# Tuning a minibinder against a Leucobacter metallo-endopeptidase

The target is an ImmA/IrrE family metallo-endopeptidase from Leucobacter.

Target sequence: MKRLIEYAATIGVTYELSDDLSPHHPGSYSDSRRHIKILDGMTDTKTVCAFAHELGHATLAHRNSLFDWINDRQERAADEWAAAFLIDLDEYGLAESKYGLRTDWIAQELGVLERLVTAFERSLHRFGDCVYINPRMGAGQYAARIPIAV

Starting binder sequence: QLTLEERMEKMDEGLEELERGGEKVLEALSAESERAEEEFGPEEAVEIFEKYDDRMQAILAAQ

Modelled complex:
């Protein structure tokens, strides 16, 4: 949580806890206001993950689109950003070696929502300027880190 | 079967209708964007349709 608050300050984003949200939509981001709202009263894990997700929208300068497929793409990108921020690659590798394909158990080990573990795995082959191939199921390793030409 | 350029032409025509206060053109514009995404992939389509999204929202805000 502290890292997220410090990051928000570096990009000029404010936040508040609010009761105007719901468990189905526990966070919101307004790009015009540069402001995040997070549902009050959630667990620490849910609060941190929701805040990281909204900071993903802020970092990527997302705003609502009239096209559903663009909004869906933004949601996936925000989850991938949040996962990259919250999940340490070496800690993921150790958890994956213990639990293999059990993303719910990996999520519990890492202290994040399962959705972010799924997003982390989805983005592994594009992490940074490199491609990680073959995230190992049950092995706790990645076969290779390959620089990408972008 | 339409090229991406032909789909953009349909979008341009739809935006003209939207500017004139077209009643149901938003659904048609959304459908064109979905076809473009399905046929050419989101990487090719996203930059183009973000610009159409900007123009459409500006048109609606002016009404």
């Amino acid at each position: 949580m502290k890292r997220l608050i410090e990051y928000a300050a570096t990009i000029g984003v404010t936040y508040e806890l609010s009761d105007d949200l719901s468990p189905h939509h526990p966070g919101s981001y307004s790009d015009s206001r540069r402001h995040i709202k997070i549902l009050d009263g959630m667990t620490d894990t849910k609060t941190v993950c929701a805040f990281a997700h909204e900071l993903g929208h802020a970092t990527l300068a997302h705003r609502n689109s009239l096209f559903d497929w663009i909004n869906d793409r933004q949601e996936r990108a925000a989850d991938e950003w949040a996962a990259a921020f919250l999940i340490d690659l070496d800690e993921y590798g150790l958890a994956e070696s213990k639990y293999g394909l059990r993303t719910d158990w990996i999520a519990q080990e890492l202290g994040v929502l399962e959705r972010l573990v799924t997003a982390f795995e989805r983005s592994l082959h594009r992490f940074g300027d490199c491609v990680y191939i073959n995230p190992r199921m049950g092995a706790g390793q990645y076969a290779a880190r390959i620089p990408i030409a972008v | 079967q339409l090229t991406l350029e032909e789909r953009m032409e349909k979008m341009d025509e739809g935006l003209e209708e939207l500017e004139r206060g077209g009643e149901k053109v938003l659904e048609a514009l959304s459908a064109e964007s979905e076809r473009a995404e399905e046929e050419f992939g989101p990487e090719e389509a996203v930059e183009i349709f973000e610009k159409y999204d900007d123009r459409m929202q500006a048109i609606l805000a002016a009404q």

Every structure and outcome here is a computed prediction, untested in the lab.

## Around the target's Phe67 loop

Problem: The binder's Ser33 rests against target Phe67 and Trp69, hydrogen-bonding to the latter. Its Gln57 hydrogen-bonds to the backbone of target Asn64 and touches Leu66. Is S33A with Q57N predicted to be affinity-enhancing, affinity-reducing or affinity-neutral?

Solution: Strongly affinity-reducing in the prediction, with no reliable binding pose. Lost hydrogen bonds may be responsible, though this round cannot separate the two swaps. The starting design remains the baseline.

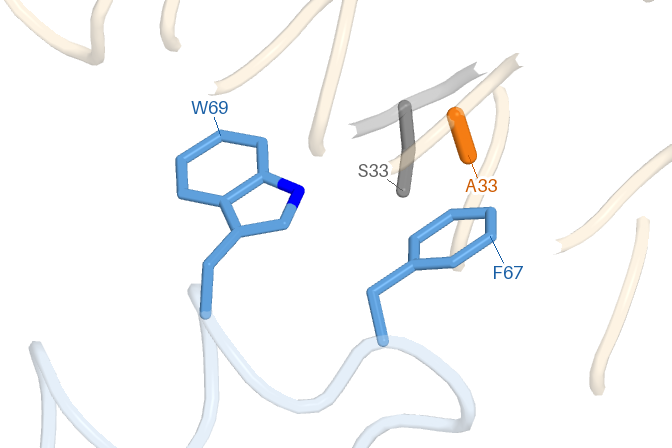
S33A overlaid on the earlier pose near target Phe67 and Trp69, with the old side chain gray, the new one orange and target residues blue. Only one of the repeated predictions is pictured each time, with dashes for its possible hydrogen bonds; the text follows the consensus of the predictions, so the two can differ.

Problem: The binder's Asp53 hydrogen-bonds to target Ser65 and the Leu66 backbone, and touches Phe67. Is it correct to say that D53S outperforms the baseline in predicted binding?

Solution: No, it falls far short and cannot be placed reliably. Serine is shorter and uncharged, so it probably cannot reproduce aspartate's hold on the loop.

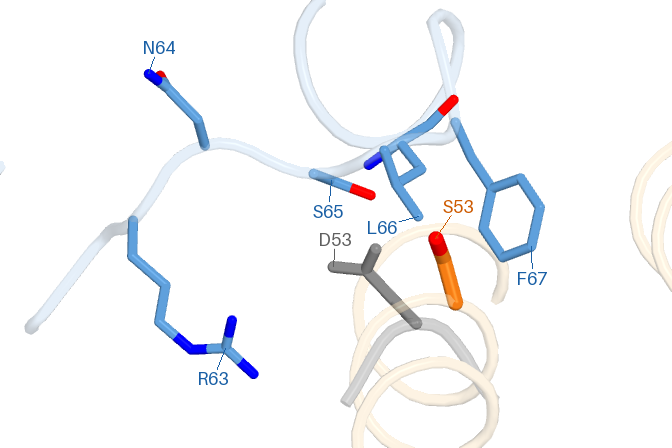
D53S overlaid on the earlier pose, beside target Arg63 through Phe67.

Problem: The binder's Met11 and Leu29 graze target Phe67, and its Leu60 grazes target Leu66. What happens to predicted affinity with M11Y, L29V and L60A?

Solution: It falls sharply, leaving the pose uncertain. Such light contacts explain little, but the changes in size may disturb packing among the binder's own helices.

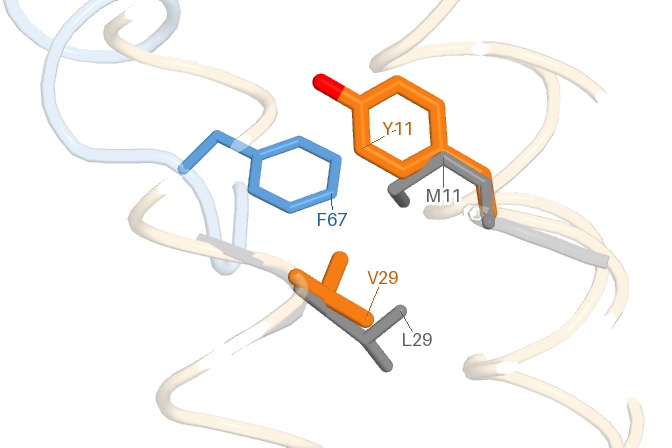
M11Y and L29V overlaid on the earlier pose, near target Phe67.

## The target's arginines and Trp69

Problem: Pro42, on the binder's third helix, lies against target Arg73. Should we expect P42E to enhance affinity, reduce it or leave it alone?

Solution: Predicted affinity is enhanced, and P42E joins the baseline. Glu42 sits against target Trp69 and Arg73 and forms salt bridges with Arg73 and Arg76. Pairing one acid with two positive neighbours likely explains the gain.

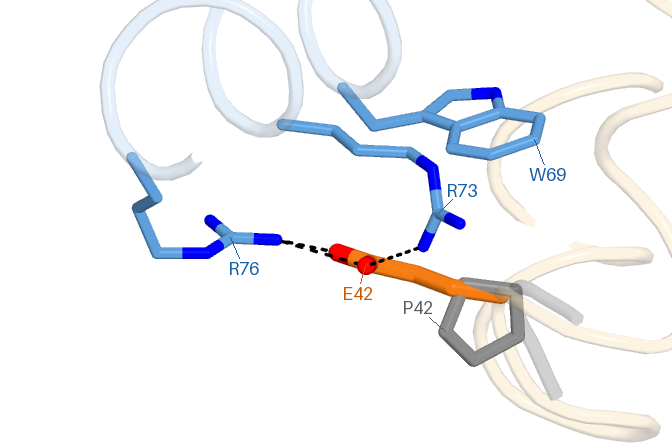
P42E with target Trp69, Arg73 and Arg76.

Problem: The binder's Ser33 and Asp53 hydrogen-bond to the target, while its Glu34 sits near target Asp68, another negative charge. Does combining S33A, E34Q and D53E beat the baseline?

Solution: No, it is predicted to do much worse, with no dependable pose. Any relief from repulsion is probably outweighed by removing Ser33's hydroxyl, lengthening Asp53, or both.

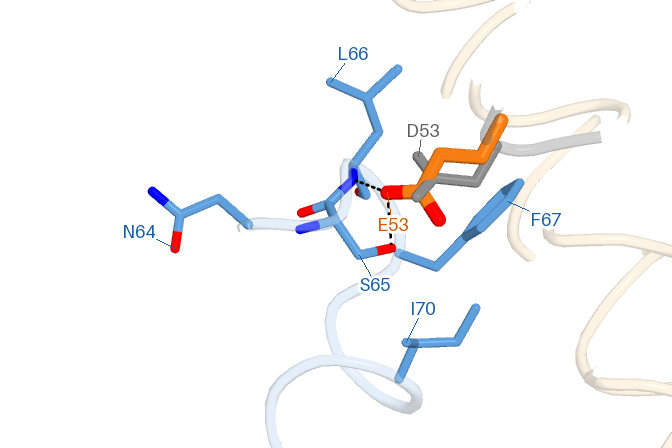
D53E with target Asn64 through Phe67 and Ile70.

Problem: The binder's Glu42 pairs with target Arg73 and Arg76, its Asp54 with Arg63, and its Gln57 with the Asn64 backbone. How does affinity respond to E42W, D54E and Q57N?

Solution: Modelled affinity drops steeply, and the pose is unresolved. Tryptophan cannot form Glu42's salt bridges, although the two subtler swaps may also contribute.

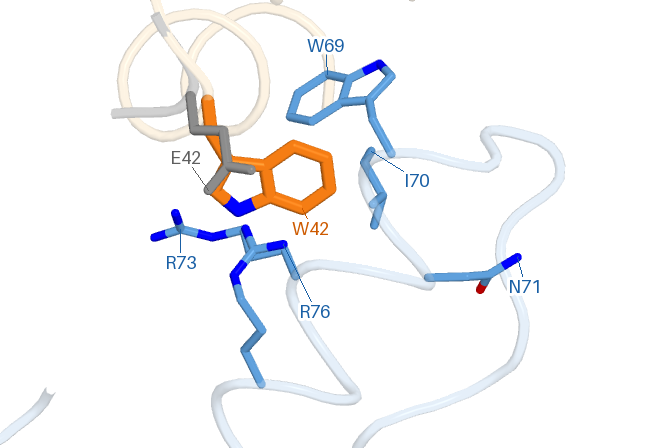
E42W overlaid on the earlier pose, near target Trp69, Arg73 and Arg76.

Problem: The binder's Glu37 leans on target Trp69, its Glu43 forms a salt bridge with Arg73, and its Glu50 brushes Ile70. How would you categorise E37L, E43K and E50Q together?

Solution: Affinity-neutral as computed, so the baseline stands. Leu37 and Gln50 keep their predecessors' contacts, while Lys43 has no steady partner. Target Trp69 loses its contact with Glu42 and its backbone hydrogen bond with Ser33. Binder Glu34 no longer sits close to target Asp68, which may compensate.

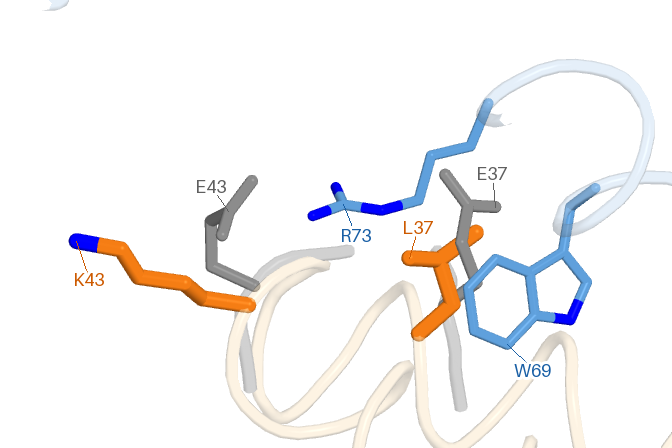
E37L and E43K with target Trp69 and Arg73.

Problem: With binder Glu37 against target Trp69 and binder Asp54 paired with target Arg63, does E37L plus D54N outperform the baseline?

Solution: No, predicted performance is on par, and neither swap is kept. Leu37 still meets Trp69, and Asn54 hydrogen-bonds to Arg63, suggesting that a neutral partner can serve there. The binder sheds Ser33's backbone hydrogen bond and Glu43's salt bridge, but also Glu34's unfavorable charge pairing.

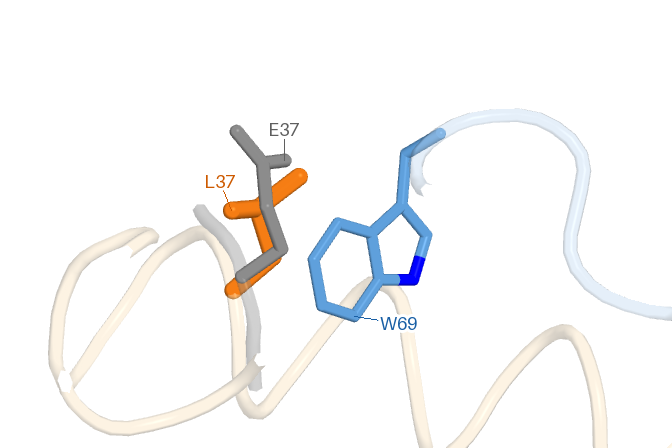
E37L beside target Trp69.

## The target's aromatic pair and its flanks

Problem: The binder's Phe49 nestles against target Phe67 and Trp69. What happens to affinity when F49L is introduced?

Solution: Predicted affinity plunges, and no convincing pose emerges. Leucine is hydrophobic too, so the site appears to need the size or flat face of a ring.

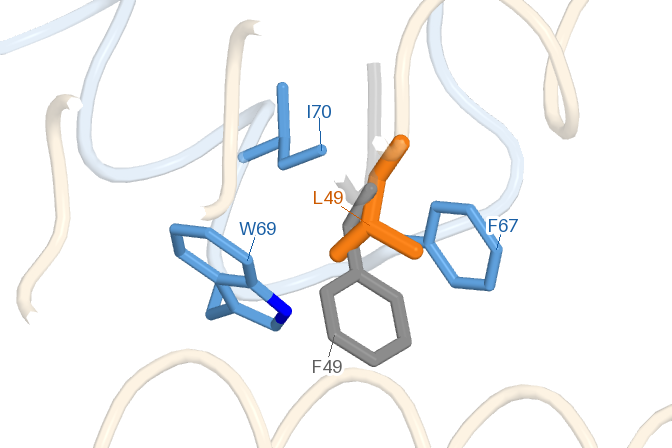
F49L with target Phe67, Trp69 and Ile70.

Problem: The binder's Ser33 and Phe49 both contact target Phe67 and Trp69, and its Gln57 hydrogen-bonds to target Asn64. Is the combination of S33F, F49D and Q57L enhancing, reducing or neutral?

Solution: It greatly reduces computed affinity, leaving no trustworthy pose. Replacing a ring with a charge in an aromatic patch is a likely cause, and the other swaps both remove polar side chains.

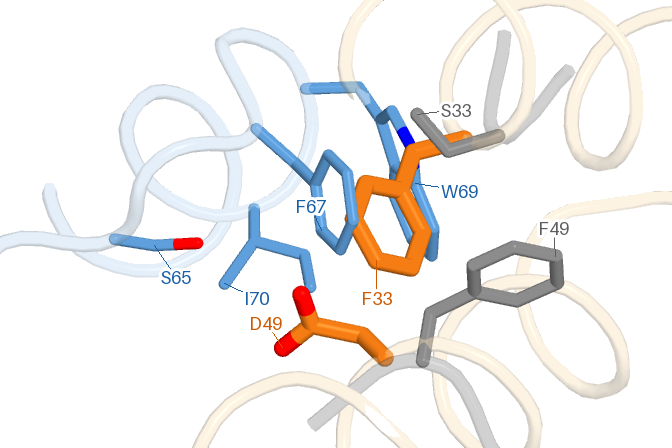
S33F and F49D overlaid on the earlier pose, near target Ser65, Phe67, Trp69 and Ile70.

Problem: The binder's Glu37 touches target Trp69, its Glu42 bridges Arg73 and Arg76, and its Glu50 skims Ile70. Do E37K, E42R and E50M improve on the baseline?

Solution: No, predicted binding is far weaker and the placement uncertain. Arg42 would face two positive target residues, plausibly turning attraction into repulsion.

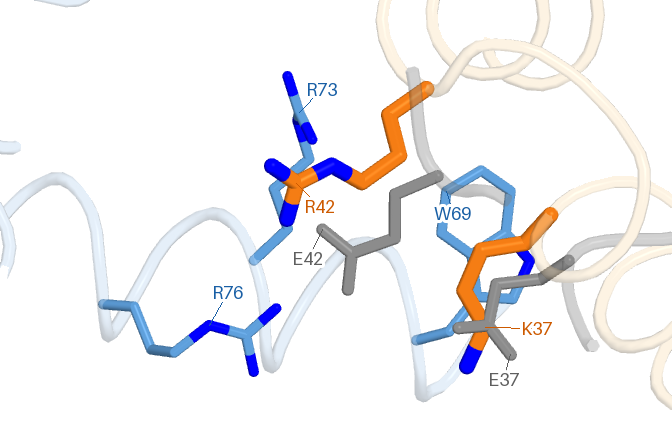
E42R and E37K with target Trp69, Arg73 and Arg76.

Problem: The binder's Glu42 holds those two arginines, while its Asp53 hydrogen-bonds to target Ser65 and Leu66. Where does affinity go with E42D and D53P?

Solution: Far down in the prediction, with no settled pose. Proline removes Asp53's hydrogen-bonding group and may distort the helix. The shorter Asp42 might also struggle to reach both arginines.

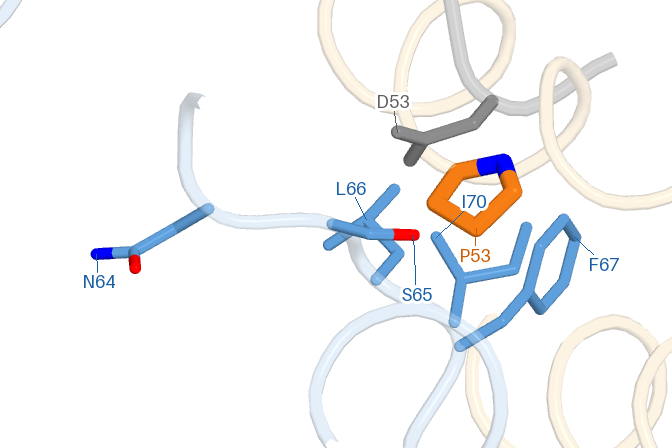
D53P overlaid on the earlier pose, near target Asn64 through Phe67 and Ile70.

Problem: The binder's Ser30 only just reaches target Leu66 and Phe67, and its Glu37 rests on Trp69. Which category fits S30F with E37Q?

Solution: Affinity-enhancing as modelled, and both swaps enter the baseline. Phe30 presses against Leu66 and Phe67, while Gln37 keeps the Trp69 contact. Binder Met11 loses its packing on Phe67, and Glu34 is no longer near target Asp68. Added hydrophobic contact is a plausible explanation, though neither swap is tested alone.

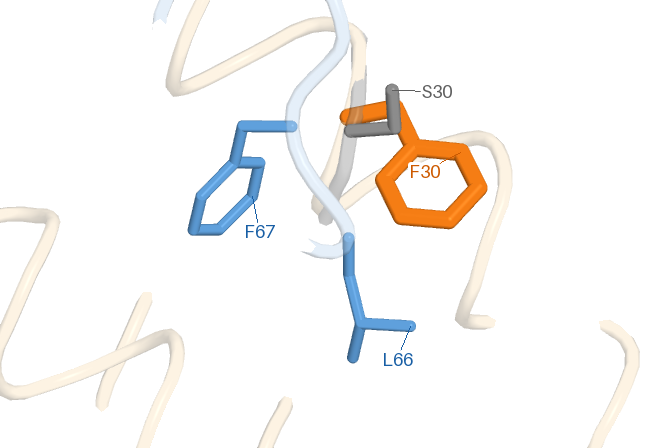
S30F with target Leu66 and Phe67.

## The edges of the site

Problem: The binder's Glu42 pairs with target Arg73 and Arg76, and its Leu60 lightly touches Leu66. Is it fair to say that E42W with L60W outperforms the baseline?

Solution: No, it is predicted to underperform badly and lacks a reliable pose. Both rounds containing E42W fare poorly, suggesting that bulk cannot replace the salt bridges, though neither isolates the swap.

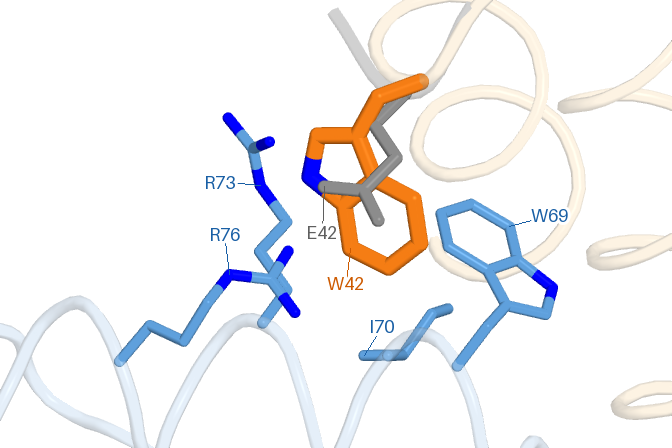
E42W overlaid on the earlier pose, near target Trp69, Ile70, Arg73 and Arg76.

Problem: The binder's Glu43 pairs with target Arg73, and its Asp53 hydrogen-bonds to Ser65 and Leu66. What do E43D and D53S do to affinity?

Solution: Computed affinity falls heavily, and the pose is again uncertain. D53S was very damaging alone, making it the likelier cause.

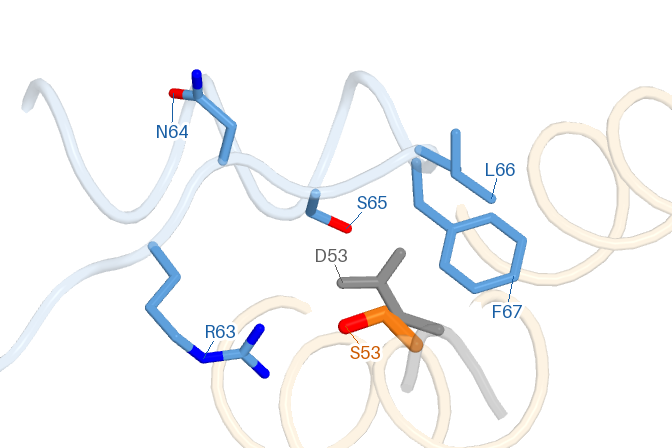
D53S overlaid on the earlier pose, beside target Arg63 through Phe67.

Problem: The binder's Arg7 has no steady target contact, its Glu43 pairs with target Arg73, and its Ala45 touches Trp69. Are R7H, E43D and A45V together enhancing, reducing or neutral?

Solution: They enhance predicted affinity, and all three join the baseline. His7 has no steady partner, Asp43 keeps the salt bridge, and Val45 meets Trp69. Binder Met11 regains its packing on target Phe67, while Ser33 loses its packing and backbone hydrogen bond with Trp69. Valine may fill the space better, but the credit cannot be assigned to one swap.

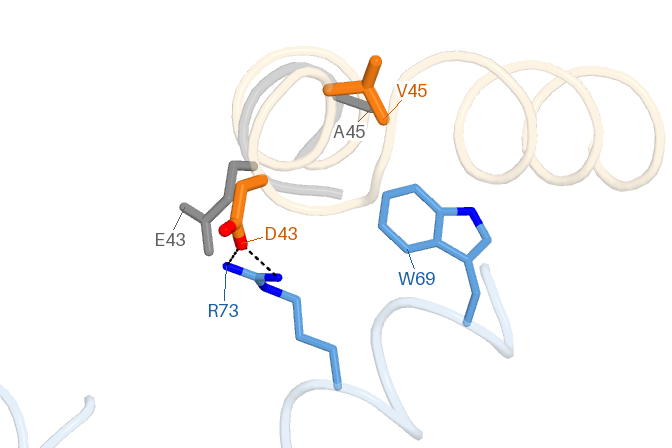
E43D and A45V with target Trp69 and Arg73.

Problem: The binder's Glu34 makes only glancing contact with target Trp69. Does E34W outperform the baseline?

Solution: No, predicted binding is about level, and the baseline stays. Trp34 does lie against Trp69, but the added contact brings no clear gain.

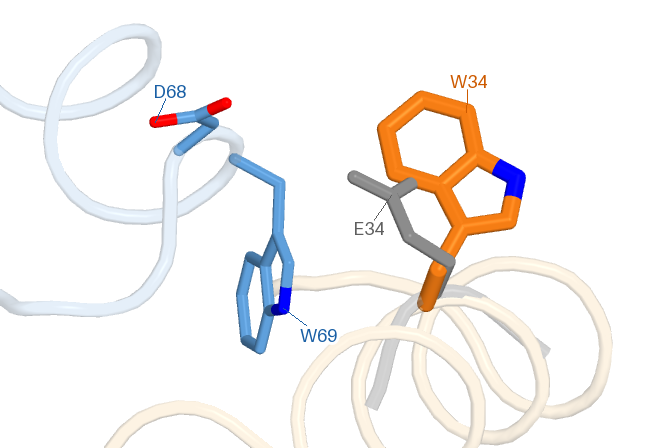
E34W with target Asp68 and Trp69.

## What this target wants from a binder

The best design carries R7H, S30F, E37Q, P42E, E43D and A45V, and is predicted to bind far better than the start, with a confidently modelled interface.

Final binder sequence: QLTLEEHMEKMDEGLEELERGGEKVLEALFAESERAQEEFGEDEVVEIFEKYDDRMQAILAAQ

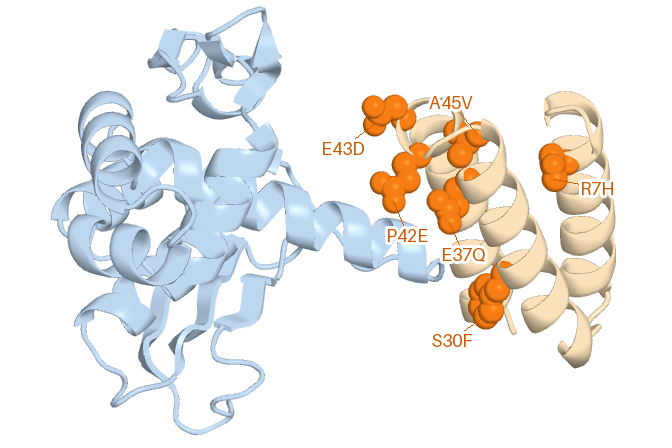
The final complex, with the target pale blue, the binder pale orange and side chains that differ from the start as orange spheres.

The predictions favor a hydrophobic surface over target Leu66, Phe67 and Trp69. The binder supplies it with an aromatic ring at Phe49, supported by Met11, Phe30, Val45, Val46, Tyr52 and Met56.

Around that surface, they favor binder Asp53 for hydrogen bonds to the target loop and Glu42 for salt bridges to target Arg73 and Arg76. Binder Ser33 and Gln57 add hydrogen bonds and seem worth keeping, although neither was changed alone. Binder positions 34, 37, 43 and 54 appear more forgiving.

The swaps to avoid, by these predictions, are those that remove the ring at binder position 49 or replace Asp53, and probably those that put a positive or bulky aromatic side chain at position 42.